# Mutational analysis of a nanobody against ribosomal protein uL30

The target was large ribosomal subunit protein uL30 from Methanococcus maripaludis.

Target sequence: MAYAVVRVRGSVGVRGDIADTMKMLRLHRVNHCVIIPDTEHYTGMIKKVKDYVTYGEIDKDTLVALILKRGRLPGNKRLSEELVKELTELPVEELAEKVIAGEIKIKDTPIKPVFRLHPPRKGYDRAGVKKGFSIGGALGYRSGKINDLLNKMM

Starting nanobody, numbered sequentially along its chain: QLQLVESGGGLVQAGGSLRLSCTASGSISMFGWFRQGPGKEREFVAVIVIGSGKTYYVDSVKGRFTISRDNAKNTLYLQMNSLKSEDTAVYYCAADEEDDKDLGDYWGKGTRVTVSS

Structure prediction before any mutation:
Amino acid sequence: MAYAVVRVRGSVGVRGDIADTMKMLRLHRVNHCVIIPDTEHYTGMIKKVKDYVTYGEIDKDTLVALILKRGRLPGNKRLSEELVKELTELPVEELAEKVIAGEIKIKDTPIKPVFRLHPPRKGYDRAGVKKGFSIGGALGYRSGKINDLLNKMM
Amino acid sequence: QLQLVESGGGLVQAGGSLRLSCTASGSISMFGWFRQGPGKEREFVAVIVIGSGKTYYVDSVKGRFTISRDNAKNTLYLQMNSLKSEDTAVYYCAADEEDDKDLGDYWGKGTRVTVSS
Repeated sequence: MAYAVVRVRGSVGVRGDIADTMKMLRLHRVNHCVIIPDTEHYTGMIKKVKDYVTYGEIDKDTLVALILKRGRLPGNKRLSEELVKELTELPVEELAEKVIAGEIKIKDTPIKPVFRLHPPRKGYDRAGVKKGFSIGGALGYRSGKINDLLNKMM
Repeated sequence: QLQLVESGGGLVQAGGSLRLSCTASGSISMFGWFRQGPGKEREFVAVIVIGSGKTYYVDSVKGRFTISRDNAKNTLYLQMNSLKSEDTAVYYCAADEEDDKDLGDYWGKGTRVTVSS
């Protein structure tokens, strides 16, 4: 399976080691999103940055929508179903399945590895971006609820 | 700010060959070639992912065009063989910064390729 990780807090006051980890994840700005495999290495990185991000398991339908609406080639050129098929030799749904399965990494495709999202419609969770999801805030693990958030940010 | 400079365009007969170059002023993660024909939108031609070295092409140029790079010169090449009149376009180099701190897109000015029949 794969995680979608969204940066929800800015750069002010960030410890150097946390900033380095966010840089390695390519999470340079609030509302940027990356898709990463469920490995011990990446799980460790997410834990390091847990107070600045929210994350959960992305499903196929959400990843398809993310690729078509927010996926970009170099020069910020948009993708289409036809172009995805032409470039990767896979329909976008099959590409998404293989990314979730860990068989293909987005960084190894012509698709830019960072998705630049809009702020979510109606804002982040009510308790704000400095509190955990379990207590009504935006931070940390939100399981399948990450898909609801992503759909509000596309 | 990342700068991209293309060269190598010109007039060539159908069936001929031409090599385009694009030099980047800074660190990049991907390079791509795009083109814009008369009255058409800018379209994707080819991309190379710097980290993996993987290359990707639109179907209309597969087997005829080859993208490659010279890391020492930070330069991207597009070798265009078996040129057709429909390849006539302004060719643009595009790149992503390695760090992606800028929200802006990086494009060259373009180099014109004209394929005469």

All structures were computer models, and the effects on binding were predicted from them rather than measured.

## The framework face and adjoining loops

Trial 1, Y56E+L103E, scored below the starting design, which remained the reference (the best design so far). The binder's Y56, just beyond CDR2, had rested against target L87, T109 and P110 and hydrogen-bonded to the D108 backbone. Glutamate retained only L87 and P110. In CDR3, E103 kept a backbone hydrogen bond to target R116 but lost leucine's packing against R29 and R116, suggesting that opposite charge did not compensate for lost nonpolar surface.

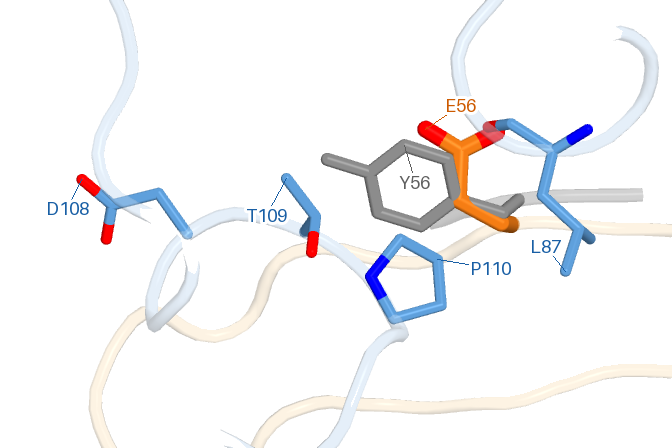
Y56E is shown with the old side chain in gray, the new one in orange, and target L87, D108, T109 and P110 in blue. Only one of the repeated predictions is pictured each time, with dashes for its possible hydrogen bonds; a bond that most other predictions lack is treated as absent in the text.

In trial 2, M30A+D105S was predicted to be highly advantageous and became the reference. Shortening CDR1 residue 30 reduced its contacts with target P74, P110 and K112 to a marginal one with P74. In CDR3, S105 stayed against target N76 and gained a hydrogen bond to the G75 backbone. A small neutral hydroxyl may have suited this loop better than a carboxylate, which is costly to desolvate, although neither mutation was tested alone.

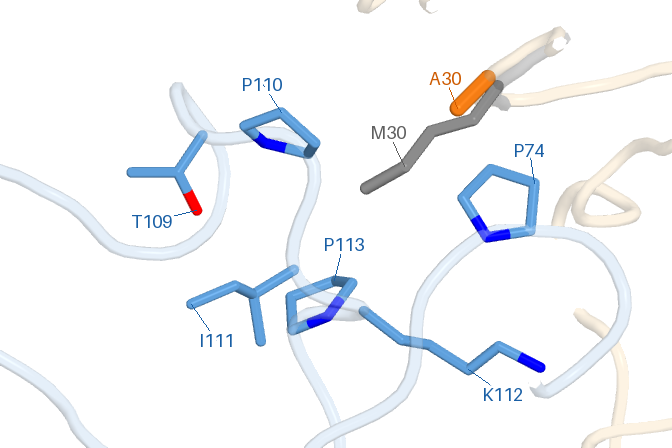
M30A is shown beside target P74, P110 and K112.

The V49I+D102N variant of trial 3 was expected to be a weaker binder than this reference. Isoleucine in CDR2 met target D108 and T109 just as valine had. Neutralizing CDR3 residue 102, however, removed a salt bridge to target R29 and a backbone hydrogen bond to R116, the likelier source of the decline.

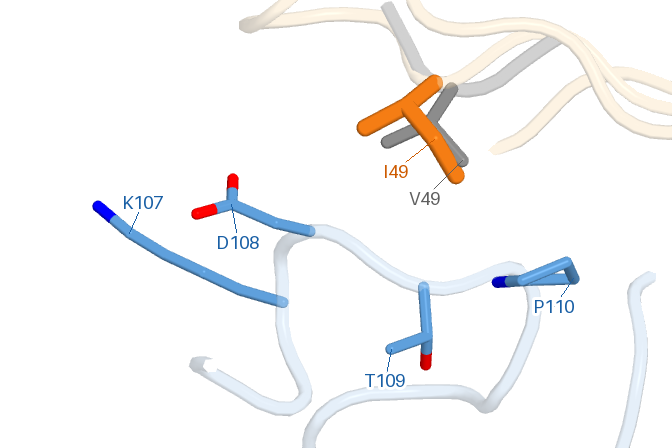
V49I is shown with target residues K107 to P110.

Trial 4 introduced A30M+K54N and scored below the reference. Methionine regained target P74, P110 and K112, and N54 in CDR2 hydrogen-bonded to the target's D108 backbone. Meanwhile, the binder's A94 and D96 lost contact with P74, so the longer side chain may have shifted how the target loop sat.

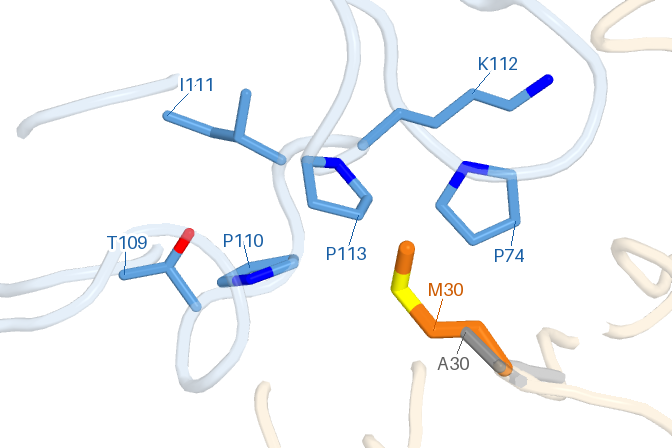
A30M is shown near target P74, P110 and K112.

F31V+V49I+D102N, in trial 5, was predicted to be damaging. The binder's F31 had only grazed target P74, and valine made no lasting contact, while I49 kept target T109 but lost D108. This time N102 preserved the backbone bond to target R116, yet the R29 salt bridge was again absent, consistent with a role for the negative charge itself.

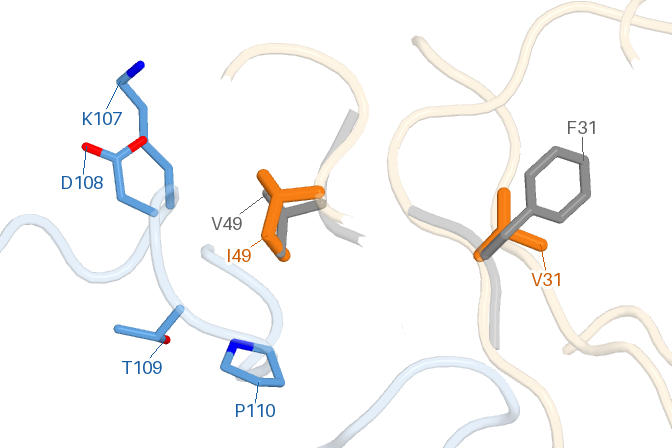
V49I and F31V are shown with target residues K107 to P110.

With A30M+F31L+K101P, trial 6 scored slightly above the reference and replaced it. M30 lay against target P74 and P110, whereas L31 remained peripheral. In CDR3, proline kept lysine's contact with target H28 and added R29. It may have helped by stiffening the loop and removing a positive charge near a basic patch, though its share could not be separated. The binder's F34, F44 and Y56 also recovered contacts with target P74, L73 and T109, respectively.

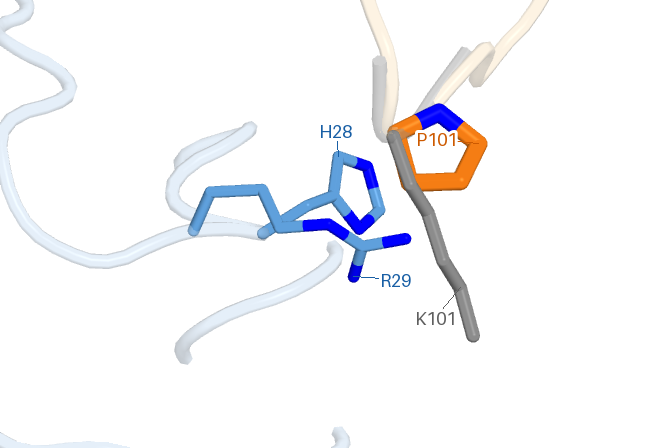
K101P is shown next to target H28 and R29.

## The surface around target P74 and P110

Trial 7, V47L+A94V, was expected to give a much weaker binder. Both enlarged residues still touched target P74, and L47 still reached P110, but the three aromatic contacts recovered in trial 6 disappeared. Extra bulk around P74 plausibly held the target away from the rest of the framework face.

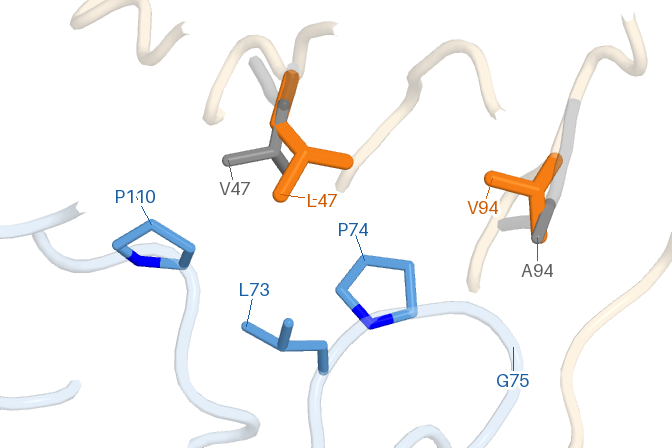
V47L and A94V are shown with target L73, P74, G75 and P110.

Y56L+D96L scored far below the reference in trial 8. Leucine could reproduce neither the hydrogen bond from Y56 to the target's D108 backbone nor the salt bridge from D96, at the start of CDR3, to target K112. The variant could not be placed reliably on the target, so this explanation rested on the former contacts alone.

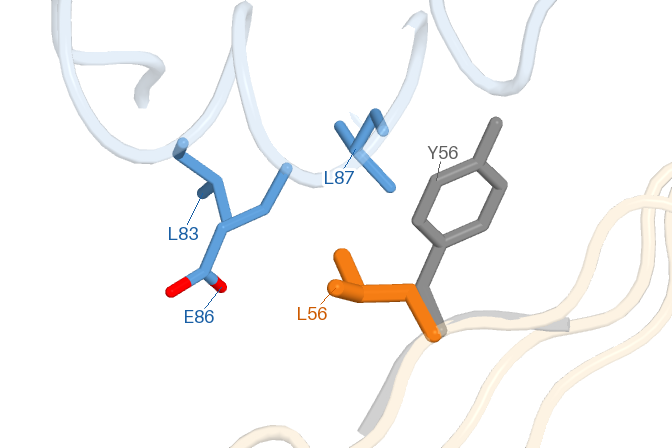
Y56L is shown near target L83, E86 and L87, with the previous binder superimposed on the new pose.

## CDR3 and the basic patch

In trial 9, P101D+L103Y was predicted to be severely damaging. The binder's L103 had nestled among target H32, V114 and R116, with a backbone hydrogen bond to N76. Tyrosine gave up all of these for packing and a hydrogen bond with R29, perhaps because its ring did not fit the same space. D101 lost proline's contacts with target H28 and R29 and formed no salt bridge in return.

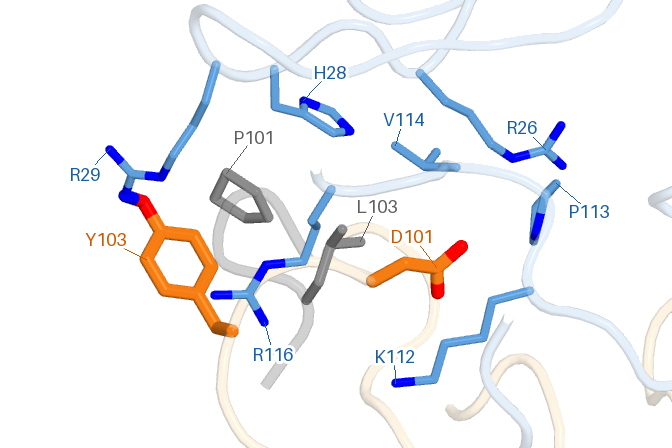
L103Y and P101D are shown with target H28, R29, V114 and R116.

Trial 10 combined A94I+L103E and was expected to yield a weaker binder. E103 exchanged leucine's packing for a salt bridge to target R29, while the binder's D102 lost its own bridge to that arginine. One acid thus appeared merely to displace another. I94 stayed against target P74, but the binder's V47 no longer did, again suggesting limited room there.

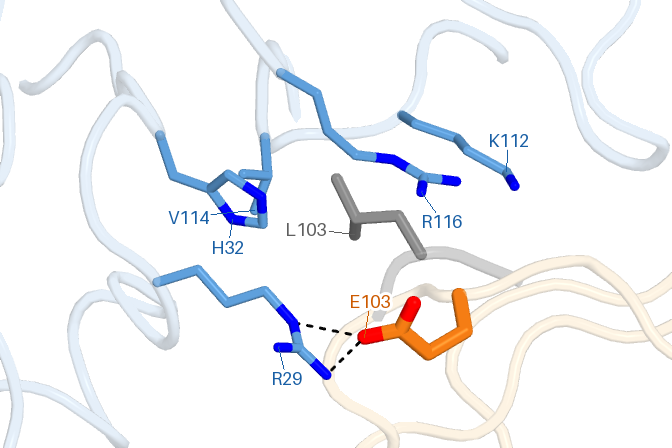
L103E is shown among target R29, H32, K112, V114 and R116.

The L31M+P101E+L103F variant of trial 11 scored far below the reference. Phenylalanine retained target H32 and R116 and reached H28, but lost V114 and the backbone bond to N76. E101 formed only a backbone hydrogen bond to target R29, and M31 had no consistent partner. As in trial 9, an aromatic residue at 103 accompanied the loss of P101, so either could have been responsible.

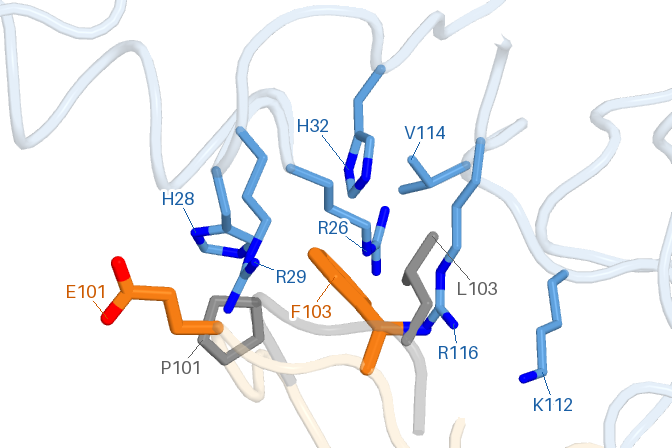
L103F and P101E are shown with target H28, R29, H32, V114 and R116.

For trial 12, V47W+P101E, the prediction was a much weaker binder. The binder's V47 had sat against target P74 and P110, and P101 against H28 and R29. No dependable arrangement of the new complex emerged, leaving its contacts unknown. Tryptophan was probably too large for the space beside P74, in keeping with trial 7, although removing the proline may have contributed.

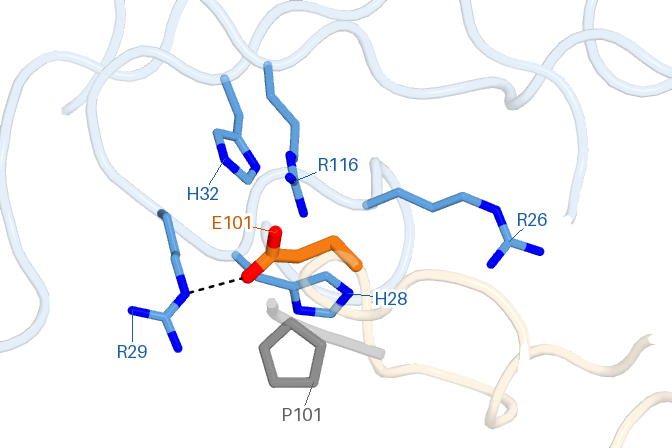
P101E is shown near target R26, H28, R29, H32 and R116.

## The loops facing target N76, D108 and K112

M30A+L31V+G104N was predicted to be damaging in trial 13, leaving the trial 6 design as the reference. A30 gave up methionine's packing against target P74 and P110, and residue 31 stayed marginal. In CDR3, G104 had made a backbone hydrogen bond to target K112, whereas asparagine only brushed N76, K112 and R116. Glycine may have permitted a favorable loop shape, but its neighbors gained hydrogen bonds, so the contacts did not clearly explain the result.

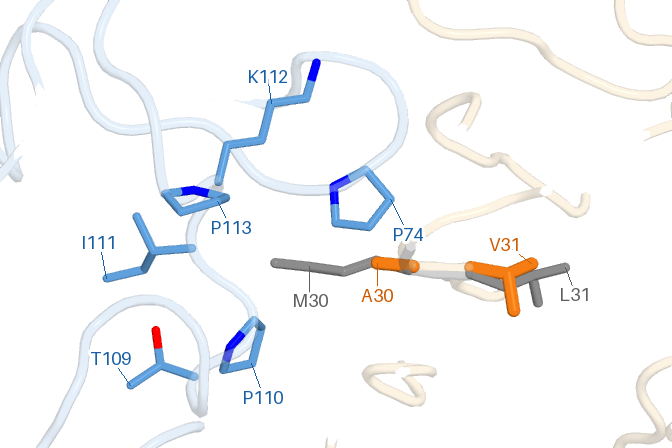
M30A and L31V are shown with target P74, P110 and K112.

Trial 14, M30A+K54N, was expected to produce a stronger binder and became the reference. A30 again withdrew from target P74 and P110. N54 hydrogen-bonded to the backbone of target D108, a residue that lysine had scarcely reached. Elsewhere, the binder's E98 gained a salt bridge to target R26, and L103 added contact with K112. Because N54 had made the same bond in the unfavorable trial 4, any benefit seemed to depend on the accompanying residues, possibly including alanine at 30.

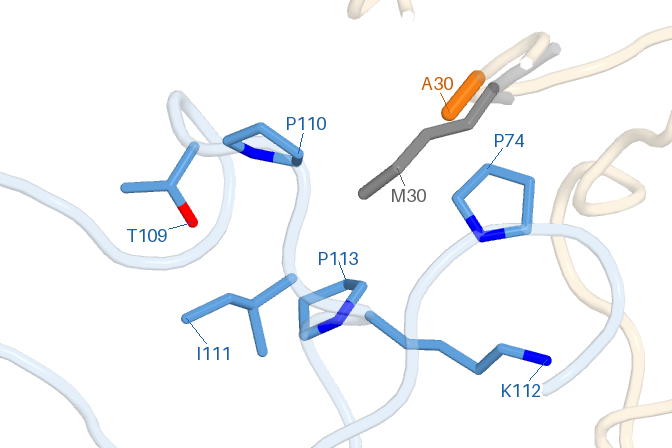
M30A is shown beside target P74 and residues T109 to P113.

In trial 15, L103G+G104N scored below the reference. G103 preserved the backbone hydrogen bond to target N76 but, lacking a side chain, lost H32, K112, V114 and R116. N104 made only the faint contacts that glycine had, so the missing leucine was the more probable cause.

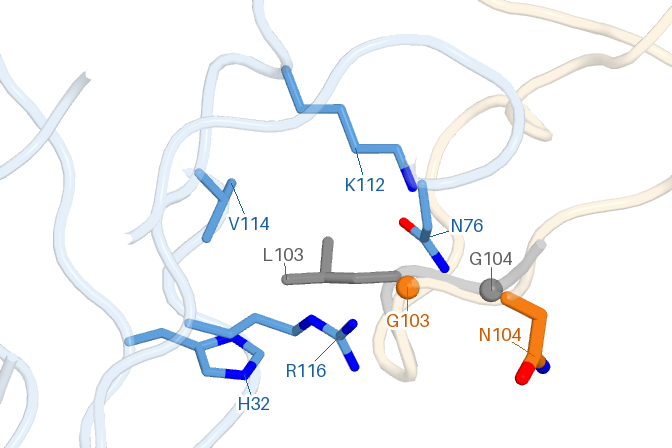
L103G and G104N are shown with target H32, N76, K112, V114 and R116.

## The interface as a whole

The best design was that of trial 14. It carried M30A+F31L+K54N+K101P+D105S, scored far above the starting nanobody and had a confidently predicted interface.

Final sequence: QLQLVESGGGLVQAGGSLRLSCTASGSISALGWFRQGPGKEREFVAVIVIGSGNTYYVDSVKGRFTISRDNAKNTLYLQMNSLKSEDTAVYYCAADEEDDPDLGSYWGKGTRVTVSS

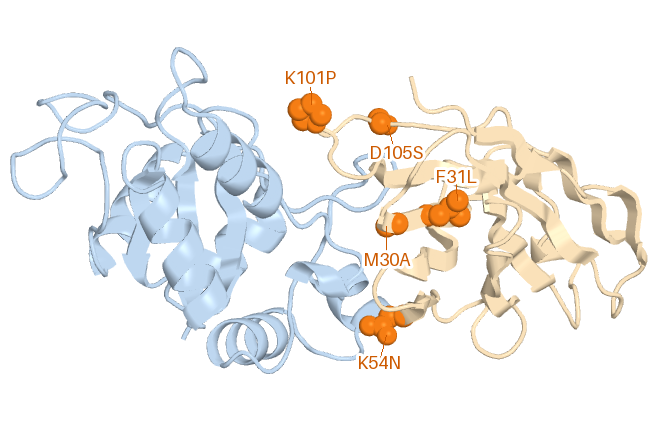
The whole final complex is shown with the target in pale blue, the binder in pale orange and the side chains that differ from the start as orange spheres.

The predictions favored a close-fitting nonpolar face over target L73, P74, L87 and P110, built from the binder's aromatic F34, F44 and Y56 and its compact V47 and A94. Around it, neutral polar side chains bonded to the target backbone: N54 and Y56 to D108, and S105 to G75. In CDR3, the preferred pattern placed acidic D96, E98 and D102 opposite target K112, R26 and R29, with proline at 101, glycine at 104, and leucine at 103 against target H32, V114 and R116. Alanine at 30 featured in the two clearest gains, though also in one decline.

Since every trial combined mutations, these preferences remained inferences. The predictions argued against enlarging binder residues 47 and 94, replacing Y56, neutralizing D96 or D102, placing an acid at 101, or exchanging L103 for an acidic residue, an aromatic ring or glycine.